# Designing a minibinder against a DUF4939 domain-containing protein

The target was the DUF4939 domain-containing protein from Austropuccinia psidii MF-1, and the sequence used may represent a single domain of it.

Target sequence: MGQLAQAVSSRDNSRAPECKNPSMKAPDSFDGTQAHKLRGFIQSCQLIFYNNPETFFSDRKKVLYSTSFLTGRSEKWIEPYLSNISNEDLSYPLNNWKLFETQSFTLFVNPNEVRKAG

Starting minibinder, 71 residues: SSSERSARALARIIREYLKLLREALARGRKASPTPEAQDALRRRARREGGRRGRRLERALAKLFREVERAQ

Predicted complex (target, then binder):
């Protein structure tokens, strides 16, 4: 039992962090099949925005970040919008956090209140 | 359909970019996708062709610049 493995360490700081203490737990992905998880997903995203205000100063960045965690049914919903990512109109869901949030609740929690946002 | 397939391809390109952005944001470092990754994404957008492809290529270039400036 006397093996002493010499740790190679050129002081190269690849101990770049596992973020053993991440201030930014990433949201779990949201697949649109479990309505009760939507609020938690939205809240996880908002916590990240709150902790990084200099990065998330625009609704567009907030929405784009959140869409990267969408899968399944929610991914199918957002795909047409992502394919027109160049649209910068404030009434477009990728550019408006409140609209994104409202539409997601309408589609995955309260389906009788469908908003037609183009 | 061919239109849906194209939209899916564009969305996958954007998701790849957003994954790189998430990693940079999580670490508090400059978001700096490699030039090769940027070129690959822009080339894929151009391959889709037409109005959508050109718009996506411009949007990606703008997003890369905005991220680099913010960091």
């Amino acid at each position: 039992m006397g093996q002493l493995a010499q740790a190679v360490s050129s002081r190269d700081n690849s101990r770049a962090p596992e973020c053993k203490n991440p201030s930014m737990k990433a949201p779990d992905s949201f697949d649109g099949t479990q309505a009760h998880k939507l609020r938690g997903f939205i809240q996880s995203c908002q916590l990240i925005f709150y902790n990084n205000p200099e990065t998330f100063f625009s609704d567009r960045k907030k929405v784009l970040y959140s869409t990267s965690f969408l899968t399944g049914r929610s991914e199918k919903w957002i795909e047409p919008y992502l394919s027109n990512i160049s649209n910068e109109d404030l009434s477009y869901p990728l550019n408006n956090w409140k609209l994104f949030e409202t539409q997601s609740f309408t589609l995955f929690v309260n389906p009788n209140e469908v908003r037609k946002a183009g | 359909s061919s239109s849906e397939r194209s939209a899916r391809a564009l969305a996958r390109i954007i998701r790849e970019y957003l994954k790189l952005l998430r990693e940079a944001l999580a670490r508090g470092r400059k978001a700096s996708p490699t030039p090769e990754a940027q070129d690959a994404l822009r080339r894929r957008a151009r391959r889709e062709g037409g109005r959508r492809g050109r718009r996506l290529e411009r949007a990606l270039a703008k997003l890369f610049r905005e991220v680099e400036r913010a960091q």

Every structure and binding outcome described here came from computational prediction, not from measurement.

## The binding face and its surroundings

The first step introduced K19R into helix 1 of the binder. Carrying this mutation, the binder was predicted to bind about as well as the starting design, which was retained. The exchange conserved a long, positively charged side chain. Neither version could be placed reliably on the target, so no contacts could be compared.

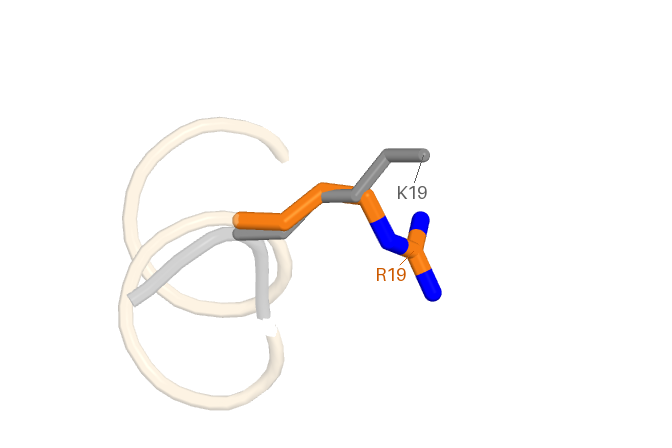
K19R, with no target residue near enough to draw; in the close-ups, old side chains are gray, new ones orange and target residues blue. Only one of the repeated predictions is pictured each time, with dashes for its possible hydrogen bonds; a bond that most other predictions lack is treated as absent in the text.

The second step combined L10V and R22Y, both in helix 1. The predicted outcome for engagement of the target was essentially no change, and neither was kept. Shortening an aliphatic side chain while trading a positive charge for an aromatic ring left the binder's placement unresolved.

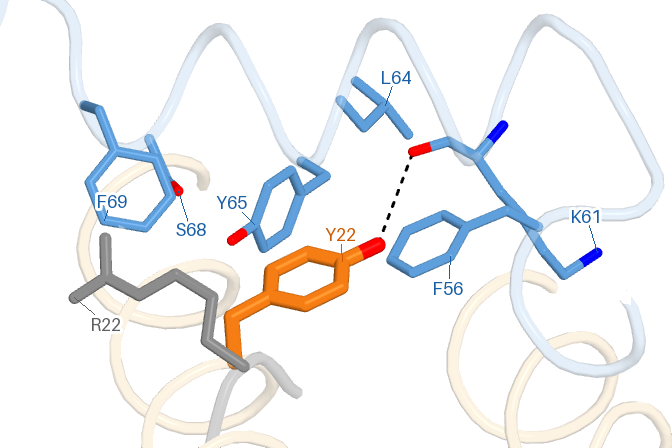
R22Y, with target residues F56, K61, L64, Y65, S68 and F69.

Binding was next evaluated for R27E, which neither helped nor hurt appreciably in the prediction. This charge reversal near the end of helix 1 again gave no dependable arrangement of the two proteins, and the starting sequence remained the best design so far.

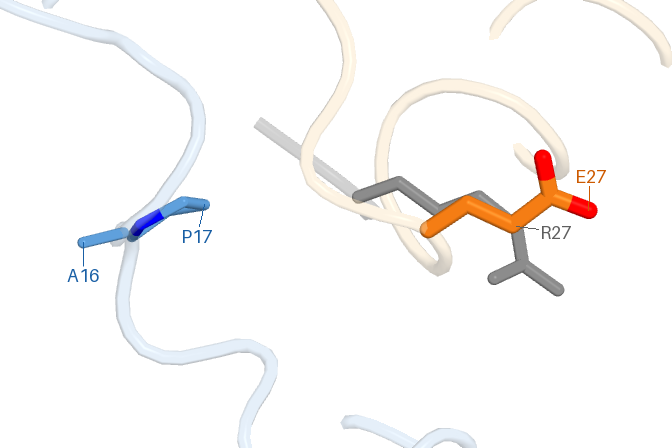
R27E, with target residues A16 and P17.

With I14V in helix 1 and A59I in helix 3, the binder was predicted to hold the target more firmly, and both mutations were carried forward. A defined complex now emerged. V14 rested against the target's L82 and I85, while I59 grazed the target's I85 and S86. Aliphatic side chains suit such a patch because they can shield its leucine and isoleucine from water. One position shrank as the other grew, which may have improved the fit, but their contributions could not be separated.

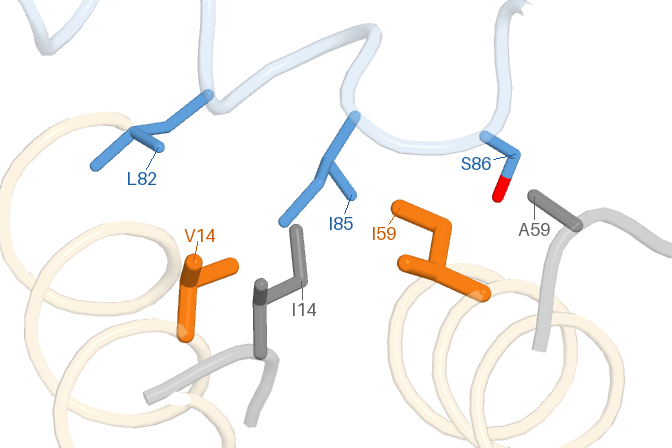
I14V and A59I, with target residues L82, I85 and S86.

## The end of helix 1 and the adjoining loop

Carrying A24E, the binder was predicted to bind far worse than the best design so far, and the mutation was discarded. A24, in helix 1, had made no persistent contact with the target, yet with glutamate the complex was no longer well defined. The contacts did not explain this, although a charged side chain might have disturbed the binder's own packing.

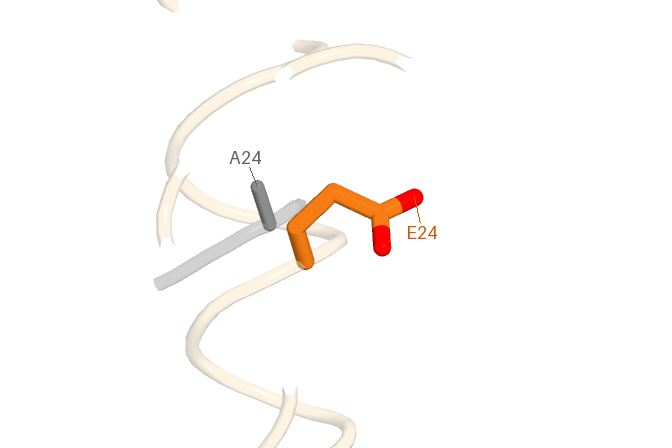
A24E laid onto the earlier design's pose, with no target residue near enough to draw.

For the loop mutation R29W, the predicted outcome was a large loss, so arginine stayed. R29 had lain against the target's E54 and formed a salt bridge with it, whereas the tryptophan variant had no reliable placement. An indole ring cannot supply that charge pairing, and its rigid bulk may also have been hard to accommodate in the loop.

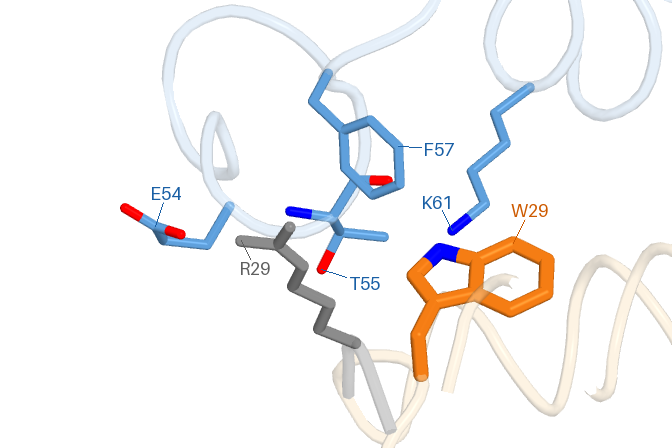
R29W laid onto the earlier design's pose, with target residues E54, T55, F57 and K61.

The following step evaluated R27Q in helix 1, which hurt predicted binding and was not adopted. Neither arginine nor glutamine engaged the target consistently, so the contacts offered no explanation. The neutral result for R27E was no guide, since it had come from a binder that lacked a defined complex to lose.

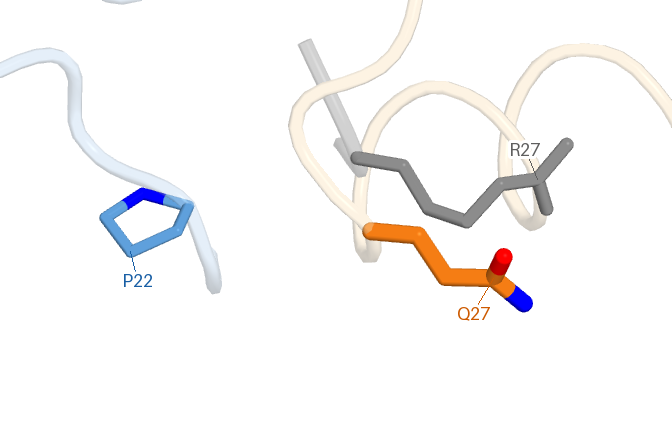
R27Q, with the old binder laid onto the new pose and target residue P22 drawn.

## Helices 1 and 3 against the target's helices

With L18R in helix 1 and K62Y in helix 3, the binder was expected to hold the target much less firmly, and both were dropped. L18 had been seated against the target's L64, T67 and S68, while K62 had only brushed the target's S86. The double mutant could not be positioned with confidence. Forcing a charge against L64 was a plausible cause, but the tyrosine may also have contributed.

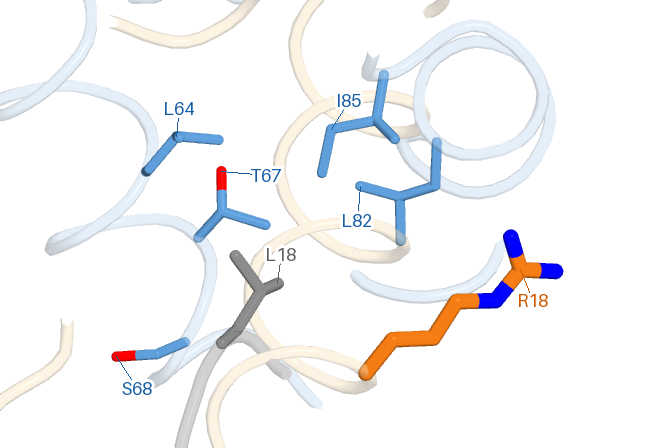
L18R laid onto the earlier design's pose, with target residues L64, T67, S68, L82 and I85.

Carrying E66Y in helix 3, the binder was predicted to bind far worse, and glutamate was retained. E66 had both packed against the target's R60 and formed a salt bridge with it, while tyrosine left the binding arrangement uncertain. An aromatic ring can stack on arginine but cannot balance its charge, which suggested that this site depended on an acidic partner.

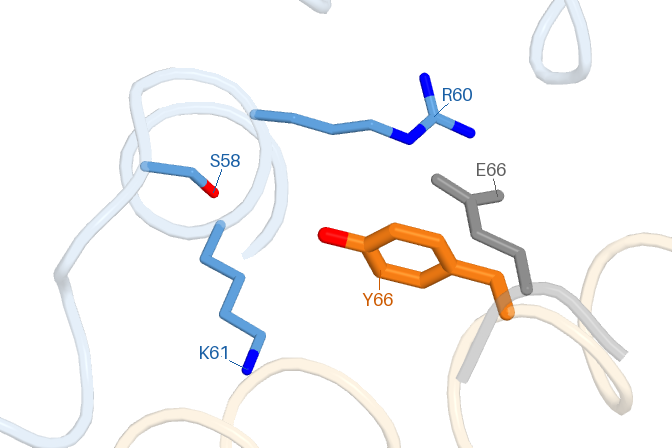
E66Y laid onto the earlier design's pose, with target residues S58, R60 and K61.

The computed outcome of L18V for engagement of the target was a loss, so leucine remained. Where L18 had met the target's L64, T67 and S68, valine gave no trustworthy complex. Hydrophobicity alone was evidently insufficient. Valine is shorter and less favorable in a helix, so the site probably needed leucine's reach and shape, a reading also compatible with the arginine variant.

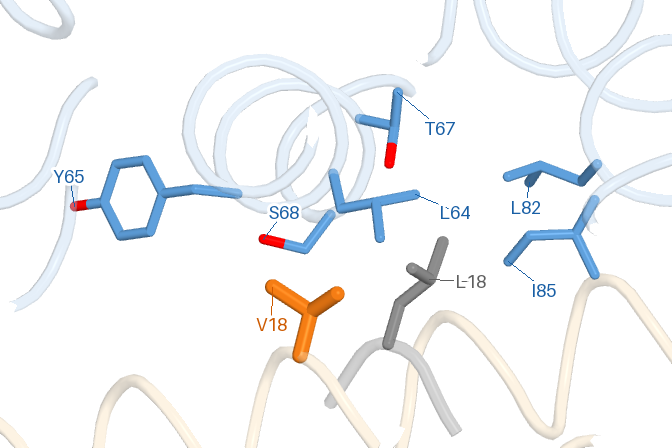
L18V, with target residues L64, Y65, T67, S68, L82 and I85.

Binding was then evaluated for A11R together with R15A, both in helix 1, which weakened the predicted interaction and were set aside. A11 had sat against the target's E79, and R11 instead packed on the target's E75 and formed salt bridges with E75 and E79. R15 had provided packing and a salt bridge at E75, plus a hydrogen bond to the backbone of the target's L70, whereas A15 made no lasting contact.

The binder also shifted. Its L25 and A70 gained contacts with the target's N52 and F57, respectively, and its R29 lost packing on the target's E54. The new salt bridges apparently did not compensate for the emptied position 15 or the displacement, although neither mutation could be blamed alone.

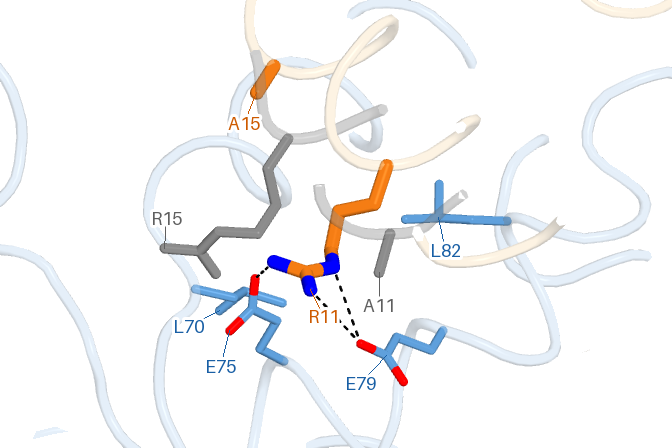
A11R and R15A, with target residues L70, E75, E79 and L82.

With R15L, the binder was predicted to hold the target more firmly, and this became the best design so far. Leucine gave up arginine's salt bridge to the target's E75 and hydrogen bond to the L70 backbone, but kept packing on E75 and added the target's T67 and L82. Position 15 therefore seemed to reward nonpolar bulk, which alanine had lacked, more than charge.

Elsewhere, the binder's R55 gained a hydrogen bond to the backbone of the target's S83, and its A70 met the target's F57. Its R29 lost packing on the target's E54, suggesting that this contact was not indispensable.

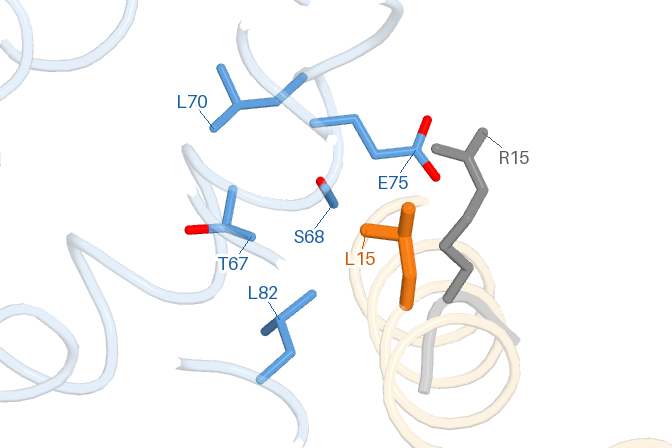
R15L, with target residues T67, S68, L70, E75 and L82.

## The loop and the surface around the target's K61

Carrying the loop mutation G28W, the binder was predicted to bind far worse, and glycine was kept. G28 had no regular target contact, but with tryptophan the binder lost its defined placement. Lost contacts could not account for this. Glycine permits backbone angles that other residues disfavor, so the turn out of helix 1 may have required it.

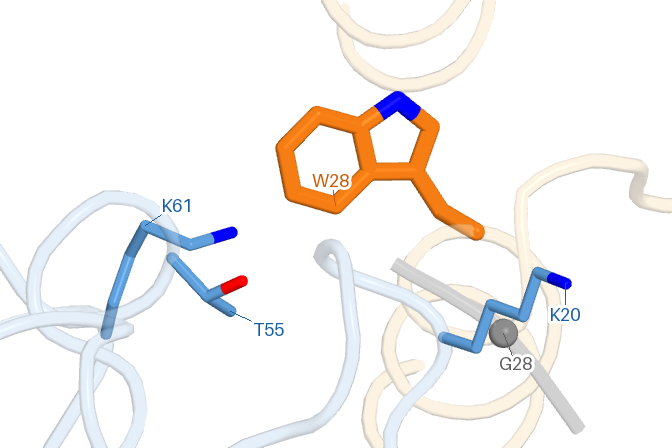
G28W laid onto the earlier design's pose, with target residues K20, T55 and K61.

For L63Y in helix 3, the predicted outcome was a large loss, and the mutation was rejected. Leucine had rested on the target's I85, whereas tyrosine lay against the target's K61 and L64 in a shifted complex. The binder's I59 gained packing on the target's S86, but its R22 lost packing on S68, its R55 the hydrogen bond to S83 and its E66 the salt bridge with R60. The larger ring probably could not fit leucine's space without moving the binder.

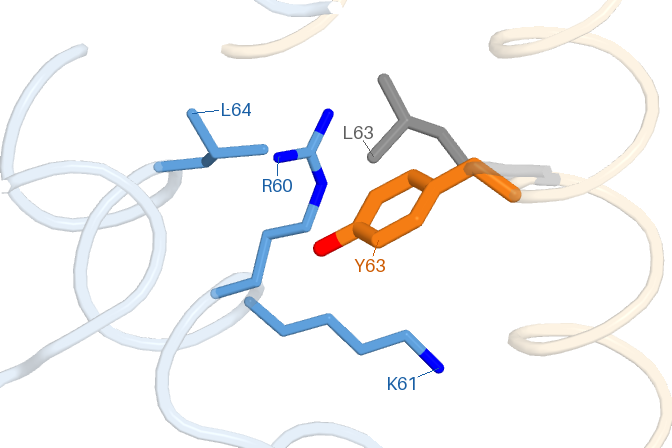
L63Y, with the old binder laid onto the new pose and target residues R60, K61 and L64 drawn.

Binding was evaluated for L25R in helix 1, which hurt the predicted interaction and was not retained. Leucine had contacted the target's T55 and Y65, while arginine kept only T55. A compact nonpolar side chain presumably suited the Y65 ring better than a flexible, charged one.

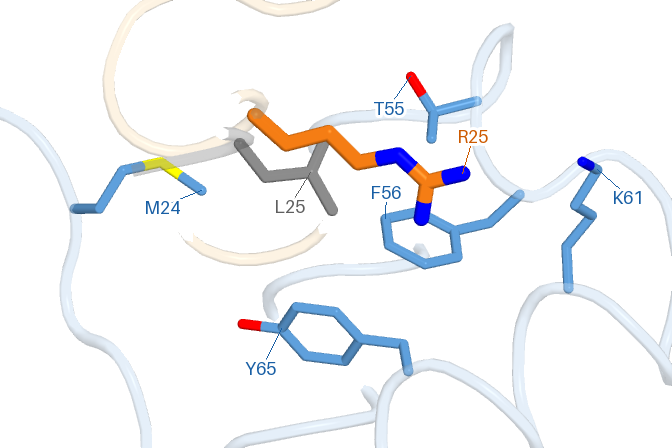
L25R, with target residues M24, T55, F56, K61 and Y65.

With V67M in helix 3, the binder was predicted to hold the target far more firmly, and the mutation was carried forward. Valine had scarcely reached the target's K61. Methionine packed against both K61 and L64 and made a backbone hydrogen bond to K61. Its longer, flexible side chain probably filled space beside the leucine and the aliphatic stem of the lysine.

The binder's A11 and K19 also gained packing on the target's S83 and S68, respectively. Its R55 lost the hydrogen bond to S83 and its A70 the packing on F57, losses that the gains apparently outweighed.

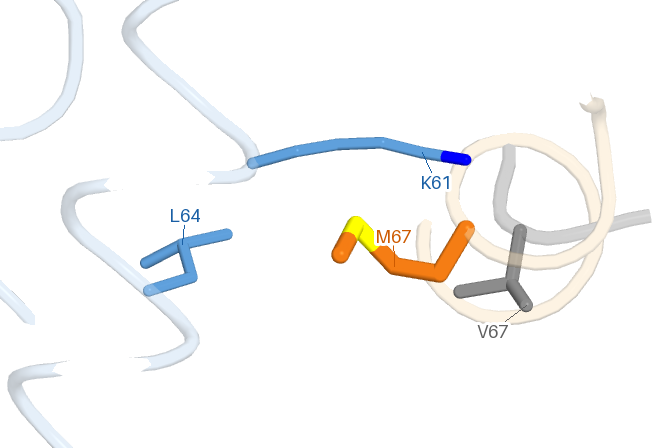
V67M, with target residues K61 and L64.

## The margins of the interface

Carrying K19R in helix 1, R52H in helix 3 and A70V in the terminal loop, the binder was predicted to bind better than the best design so far, and all three were kept. K19 had only packed on the target's S68. R19 preserved this and added a hydrogen bond to the backbone of the target's L70 and a salt bridge with E75, the polar interactions once made by R15. Position 52 had no stable target contact with either side chain. V70, like A70, lightly touched the target's E54 and F57, and also brushed T55.

The binder shifted, its R8 losing a salt bridge with the target's E79 and its R22 losing packing on the target's Y65. R19 offered the clearest chemical rationale, since a guanidinium group can serve a carboxylate and a backbone carbonyl at once, but its effect was not isolated. K19R alone had made no evident difference in the first step, before there was a defined complex.

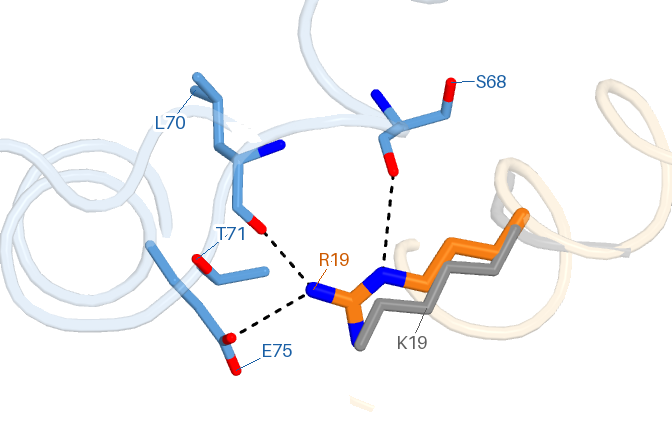
K19R, with target residues S68, L70, T71 and E75.

## The interface as a whole

That step gave the best design overall, which differed from the start by I14V, R15L, K19R, R52H, A59I, V67M and A70V. It was predicted to bind far better than the starting design, with a confidently modelled interface.

Final sequence: SSSERSARALARIVLEYLRLLREALARGRKASPTPEAQDALRRRARREGGRHGRRLERILAKLFREMERVQ

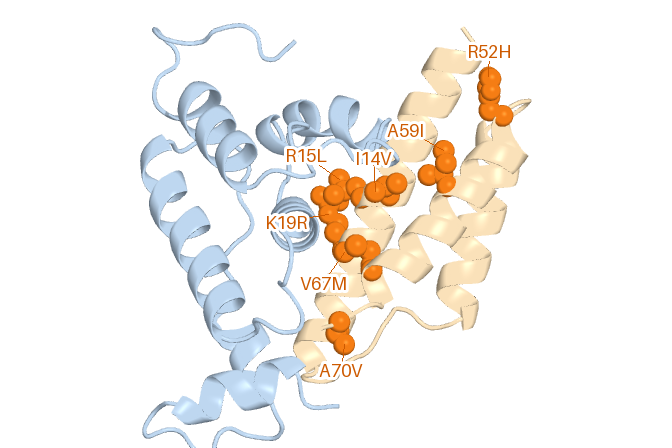
The whole final complex, with the target in pale blue, the binder in pale orange and the side chains that differ from the start as orange spheres.

The predictions favored a core of closely fitted aliphatic side chains. In helix 1 of the binder, A11, V14, L15 and L18 covered a target surface formed by L64, T67, S68, L82, S83 and I85, extending to E75 and E79. In helix 3, the binder's L63 met the target's I85, and its M67 met K61 and L64. Size mattered, with leucine preferred at positions 15, 18 and 63 and methionine preferred to valine at 67.

Around this core, the predictions favored complementary polar partners. The acidic E66 of the binder paired with the target's R60, and the basic R19 and K62 paired with the target's E75 and E88. The binder's R22 hydrogen-bonded to the backbone of the target's S68 and packed on S68 and F69, while its R69 and Q71 added backbone hydrogen bonds to the target's K61 and E54.

The predictions disfavored large aromatic residues at binder positions 28, 29, 63 and 66, a shortened side chain at 18, and arginine in place of L25. They also argued against glutamate at 24 and glutamine at 27, even though neither position had a steady target contact. Overall, they favored filling the target's nonpolar surface without crowding it, keeping salt bridges at the rim, and preserving the turn that followed helix 1.